# Substitutions in a minibinder against a dienelactone hydrolase domain

The surface covered by this 70-residue minibinder combined a patch of aromatic and aliphatic side chains, loops with exposed backbone groups, and a charged rim. It belonged to the target, a dienelactone hydrolase domain-containing protein from a flowering plant (Magnoliopsida). All structures here were computed, and every ranking was a prediction from a modeled interface, not a measurement.

Target sequence: MLSSQCFENPPSKSTAASGGGSVQEIGGLTAYINGPPDSKIAILCIHDVFGFETPNLRKLADKAAAAGYFVVVPDFFYGDPYDPSNPHFDREAWFSKHNTVKGFEDAKAVIAALKSKGISAIGATGYCWGGMVSVKLAGTDEIKAAVVSHPGPITEDEINEIKAPTAILGAEFDSIFPAEKLKQFEQMLSTKYEVDSMVKVFPGVEHGWTMRYNYEDESAVKSAQEAHDDMFNWFIKYVK

Starting binder sequence: MKLKKSTVDYFQQLIIYFPLTVPDEFNPDFDPARASPEEAREILEEFGRKKFGDTEEGKQFIEFVREYYS

The binder's first helix lay across the hydrophobic patch, which included target Phe95, Trp129 and Met132. A binder loop ran past target Ser175 and Glu206, and the third helix reached target Pro153 and Lys181. Each variant was made from the best design so far and compared with it.

## Tyr69Leu

Tyr69Leu ranked far lower than the starting design and was dropped. In the binder's third helix, Tyr69 had hydrogen-bonded to the backbone of target Ser175. Leucine is shorter and has no hydroxyl, so losing that bond was a plausible cause. The variant could not be placed reliably on the target, however, leaving its contacts unknown.

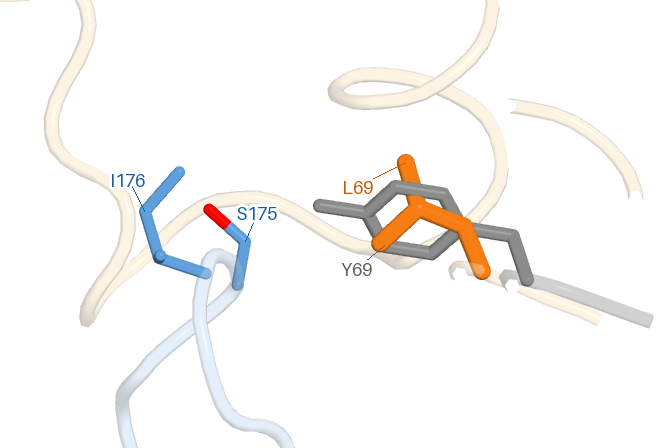
Tyr69Leu laid onto the earlier pose beside target Ser175 and Ile176, with the old side chain gray, the new one orange and target residues blue. These views use one predicted model apiece and draw its polar contacts as dashes; a bond that most other predictions lack is treated as absent in the text.

## Ala33Lys

With Ala33Lys in the binder loop, the design ranked far lower, so alanine stayed. Alanine had rested against target Glu206, whereas lysine met target Gln5 and formed a salt bridge with Glu8. Binder Pro32 lost its backbone-to-backbone hydrogen bond with target Ser175, and binder Gln13 lost its bond to the target His98 backbone. The new charge pair apparently could not compensate for a disturbed loop.

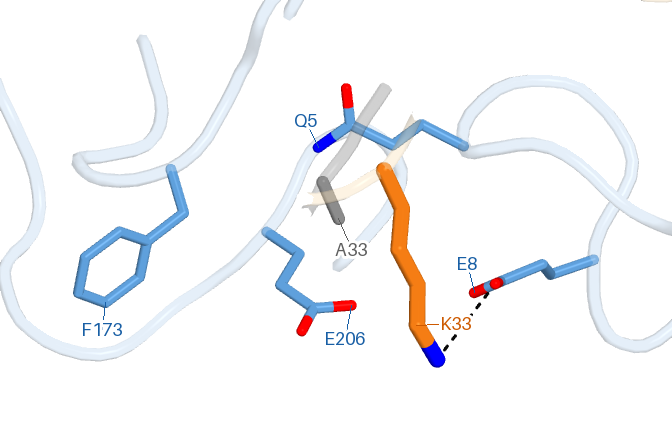
Ala33Lys with target Gln5, Glu8, Phe173 and Glu206.

## Ile16Leu

Ile16Leu, in the first helix, ranked higher and became the best design so far. Isoleucine had touched target Cys128, Met132 and Gly152; leucine kept Met132 and exchanged the others for Trp129. Leucine branches farther from the backbone and generally suits helices, so it may have fitted this hydrophobic patch more comfortably. The gain came even though binder Gln13 lost its bond to the target His98 backbone and binder Leu20 left target Val49.

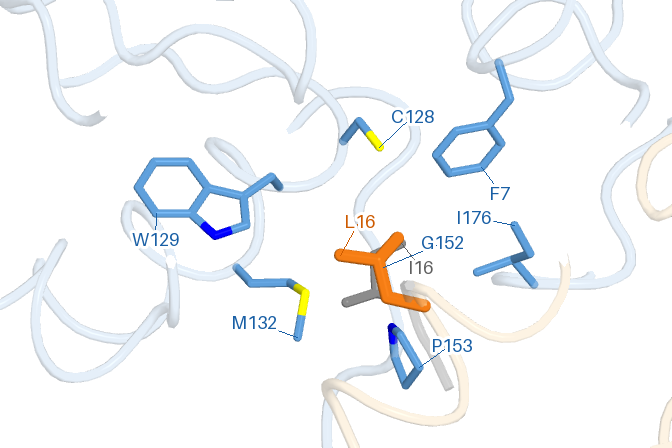
Ile16Leu among target Cys128, Trp129, Met132 and Gly152.

## Ile15Trp

The neighboring substitution, Ile15Trp, ranked lower and was discarded. Both side chains lay against target Pro153, so the larger ring found no new partner. Binder Gln12 lost its packing against Pro153, while other contacts appeared, including a hydrogen bond from binder Gln13 to target Thr100. Crowding was possible, but these mixed changes did not clearly explain the result.

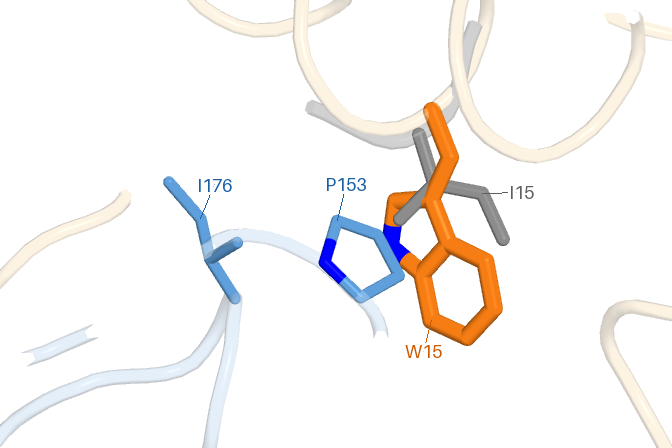
Ile15Trp beside target Pro153 and Ile176.

## Tyr17Phe

Tyr17Phe ranked about the same and was not adopted. This first-helix tyrosine had contacted target Trp94 and Phe95 and hydrogen-bonded to Trp129 and the His98 backbone. Phenylalanine lost those bonds but kept the aromatic neighbors and added packing against target Phe7, Val49 and Trp129. Binder Tyr10 also gained a hydrogen bond to target Glu92. The gains and losses may have canceled.

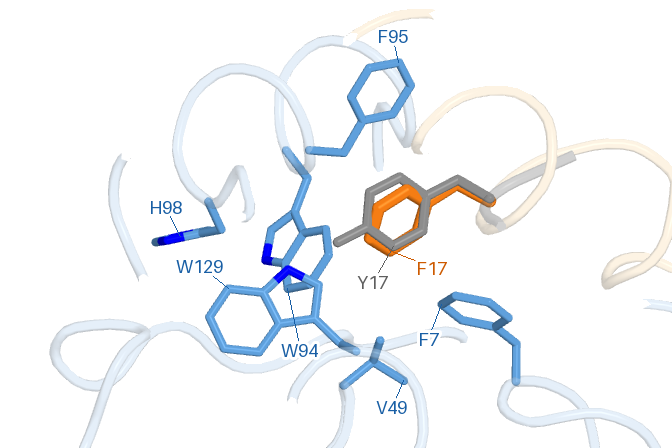
Tyr17Phe among target Phe7, Val49, Trp94, Phe95, His98 and Trp129.

## Pro19Phe

Pro19Phe ranked higher and was carried forward with Leu16. Proline had touched target Leu2; phenylalanine lay against target Ser175 and Ile176, and its backbone hydrogen-bonded to Ser4. The pose shifted, restoring the contact of binder Leu20 with target Val49 but removing its backbone bond to Arg91. Proline lacks the amide hydrogen used in helical hydrogen bonding, so the benefit could have come from a more regular first helix, the new aromatic packing, or both.

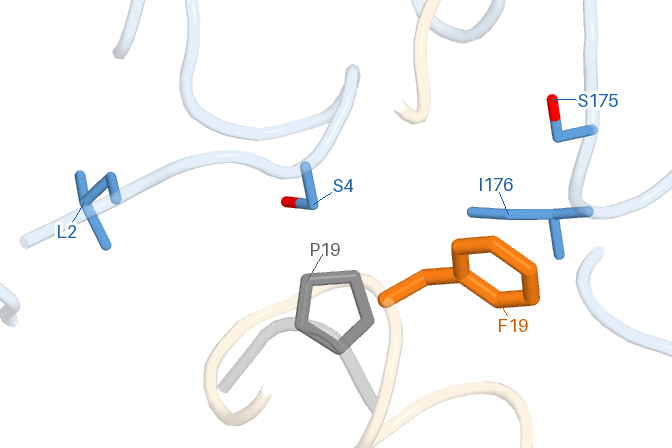
Pro19Phe with target Leu2, Ser4, Ser175 and Ile176.

## Tyr17Phe alongside Phe19

In the shifted pose, Tyr17Phe again left the ranking about level, and tyrosine remained. Tyr17 now touched target Arg91 and Phe95 without its earlier hydrogen bonds. Phenylalanine retained only Phe95, which binder Leu14 ceased to contact. With no bonding partner on the target, the hydroxyl probably had little to contribute.

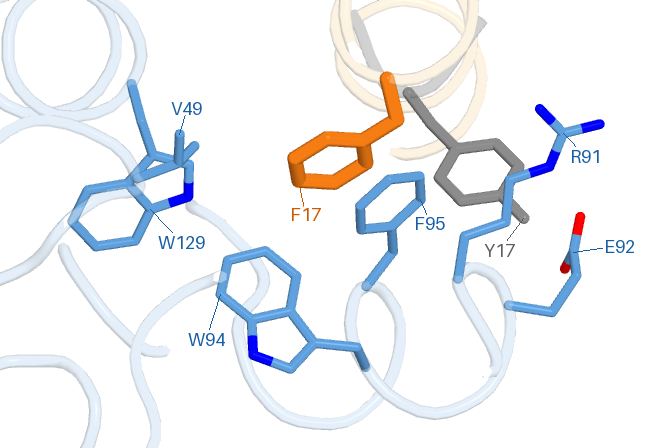
Tyr17Phe near target Arg91, Trp94, Phe95 and Trp129.

## Pro23Ala

The Pro23Ala variant ranked higher, and Ala23 joined Leu16 and Phe19 in the best design so far. Neither proline nor alanine made a consistent contact with the target. Elsewhere, binder Leu16 and Thr21 gained contact with target Phe95 as binder Tyr10 lost it, and binder Gln13 switched its hydrogen bonding from target Thr100 to the Phe95 backbone. The effect was presumably indirect: helix-favoring alanine may have changed how the first helix settled.

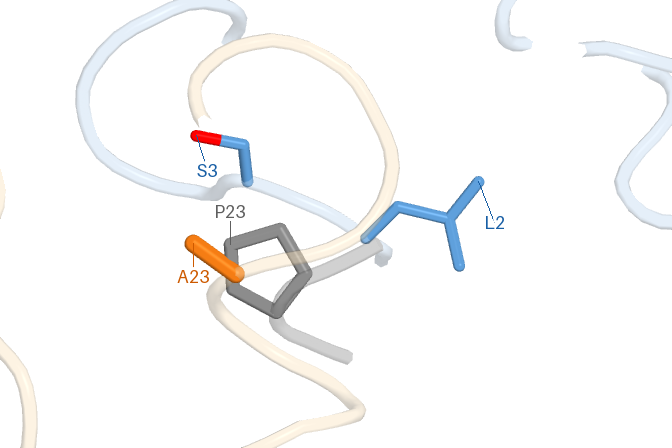
Pro23Ala with target Leu2 and Ser3.

## Ala33Leu

Ala33Leu made little difference to the ranking and was left out. Like alanine, leucine touched target Glu206 and formed a backbone-to-backbone hydrogen bond with Asp174. It also reached target Phe7 and bonded through its backbone to Ser175. The loop evidently had room for leucine, although the extra contacts brought no predicted gain in binding.

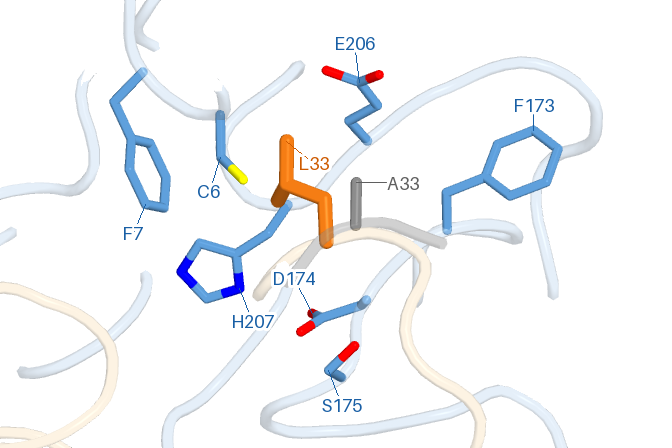
Ala33Leu beside target Phe7, Asp174, Ser175 and Glu206.

## Asp31Tyr

In the same loop, Asp31Tyr ranked lower, so aspartate was retained. Either residue only grazed target Ser175, and the clearer changes lay farther away. Binder Tyr68 moved its hydrogen bond from the backbone of target Ile176 to that of Ile154, while binder Phe64 and Gln12 lost packing against target Thr155 and Pro153, respectively. Aspartate often stabilizes turns, and replacing it may have altered how the loop positioned the helices.

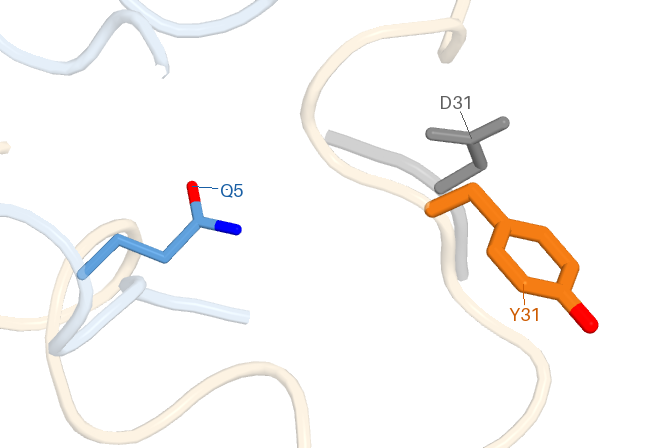
Asp31Tyr with target Gln5.

## Glu67Gln

Glu67Gln ranked about level with the best design so far and was not kept. This third-helix glutamate had only brushed target Lys181, and glutamine was similarly peripheral to target Glu156 and Lys181. The negative charge therefore seemed to matter little.

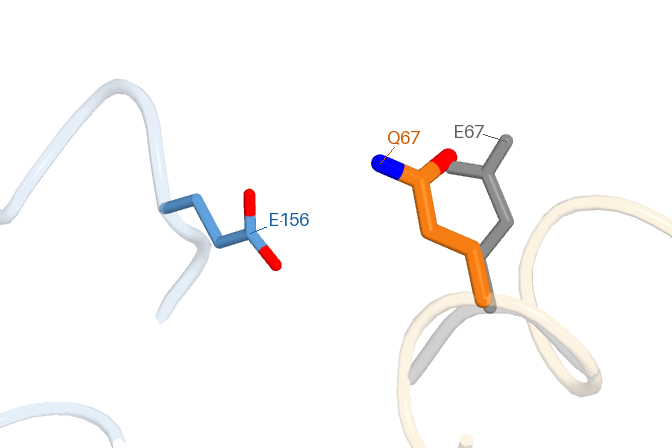
Glu67Gln near target Glu156.

## Glu67Tyr

The ranking also held steady with Glu67Tyr, and glutamate stayed. In place of the glancing contact with target Lys181, tyrosine lay against target Glu156 and hydrogen-bonded to its backbone. Hydrogen bonds at an interface's edge compete with water, which might explain why this one added so little.

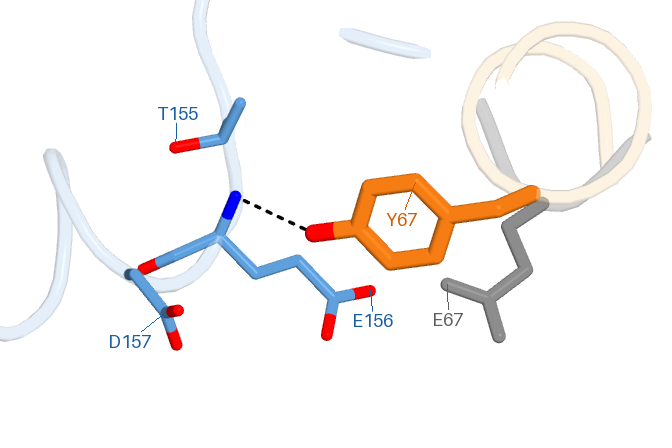
Glu67Tyr beside target Thr155, Glu156 and Asp157.

## Thr21Ile

Thr21Ile, in the first helix, ranked about the same and was set aside. Both residues contacted target Tyr82 and Arg91 and bonded to Arg91 through their backbone, but isoleucine traded target Phe95 for Trp94. Binder Gln13 returned from the backbone of target Phe95 to that of Thr100. These looked like alternative arrangements of similar value.

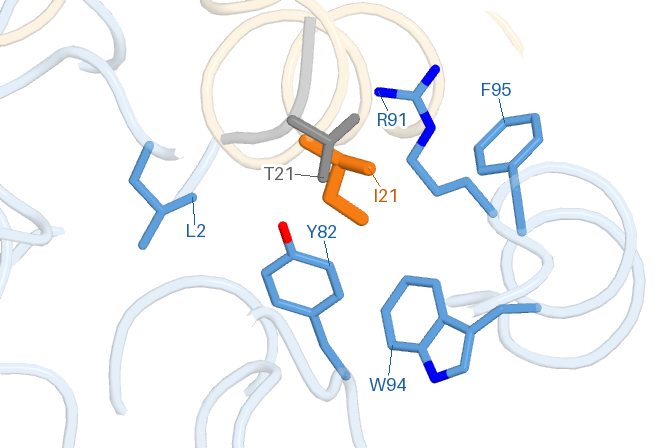
Thr21Ile among target Tyr82, Arg91, Trp94 and Phe95.

## Ala33Val

Ala33Val produced no clear change in rank and was not carried forward. Valine preserved alanine's contacts with target Asp174 and Glu206 and added backbone hydrogen bonding to Ser175. Binder Pro32 meanwhile lost its bond to the Ser175 backbone, suggesting that the loop had merely redistributed its interactions.

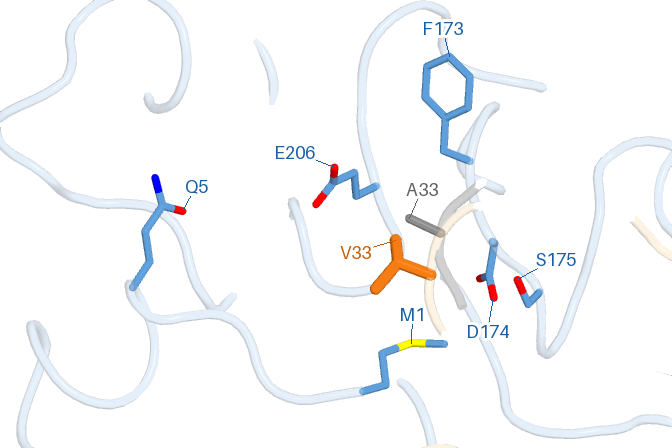
Ala33Val near target Phe173, Asp174, Ser175 and Glu206.

## Tyr17Phe alongside Phe19 and Ala23

With Ala23 present, Tyr17Phe still ranked about the same, and tyrosine was kept. Either ring lay against target Arg91, Glu92 and Phe95. Contact with Phe95 had survived this substitution in every setting, consistent with the ring mattering more than the hydroxyl.

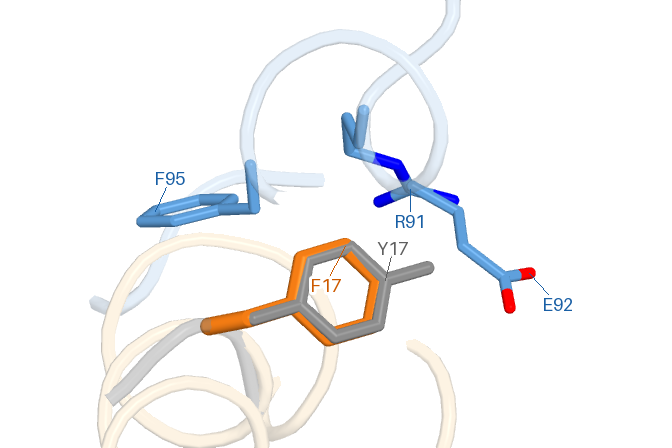
Tyr17Phe beside target Arg91, Glu92 and Phe95.

## Gln13Phe

Gln13Phe ranked lower and was rejected. From the first helix, glutamine had hydrogen-bonded to the backbone of target Phe95 and touched Asn99. Phenylalanine contacted target Phe95 and Ser96 but could not supply that bond. Even beside an aromatic residue, exposed target backbone appeared to favor a polar partner.

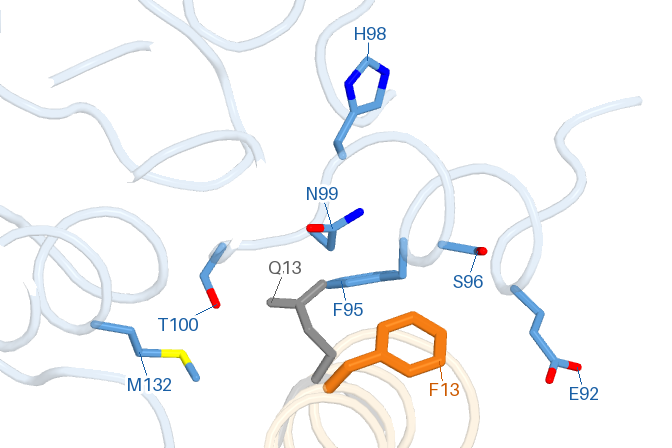
Gln13Phe with target Phe95, Ser96, Asn99 and Thr100.

## Ile16Leu/Pro19Phe/Pro23Ala

The best design overall carried Ile16Leu/Pro19Phe/Pro23Ala, all in the first helix. It ranked far higher than the start, and its interface was predicted with confidence.

Final binder sequence: MKLKKSTVDYFQQLILYFFLTVADEFNPDFDPARASPEEAREILEEFGRKKFGDTEEGKQFIEFVREYYS

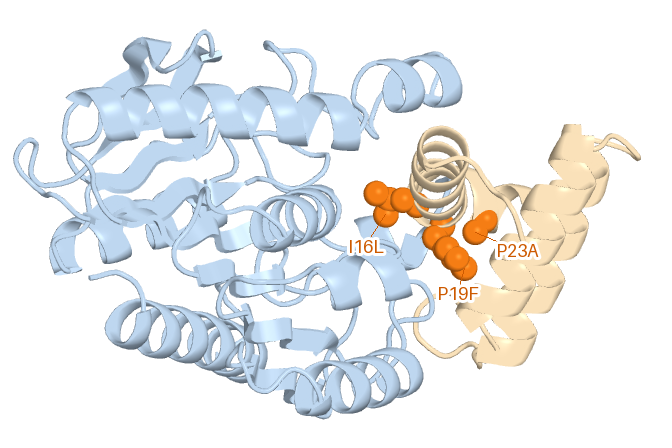
The final complex, with the target pale blue, the binder pale orange and the Ile16Leu/Pro19Phe/Pro23Ala side chains as orange spheres.

## What the predictions favored against this target

The predictions favored a first helix with a hydrophobic face: leucine at binder position 16 against target Phe95, Trp129 and Ile176, phenylalanine at 19 against target Ser175 and Ile176, and either tyrosine or phenylalanine at 17. Binder Leu20 and Thr21 extended that face, and alanine was preferred to proline at 23.

Around this core, they favored hydrogen bonds to the target backbone, from glutamine at binder position 13, tyrosine at 69 and the loop backbone at 32 and 33. Position 33 accepted alanine, valine or leucine, while peripheral position 67 was indifferent to the substitutions tried. Binder Gln12 and Tyr68 also bonded to the target backbone, and binder Asp9, Glu25, Arg34 and Lys51 formed salt bridges with target Lys136, Arg91, Glu206 and Glu92, respectively, though none of these was tested by substitution.

The binder changes predicted to weaken binding most were leucine at 69 and lysine at 33. The predictions also argued against bulky aromatics at three sites: phenylalanine at 13, tryptophan at 15 and tyrosine at 31.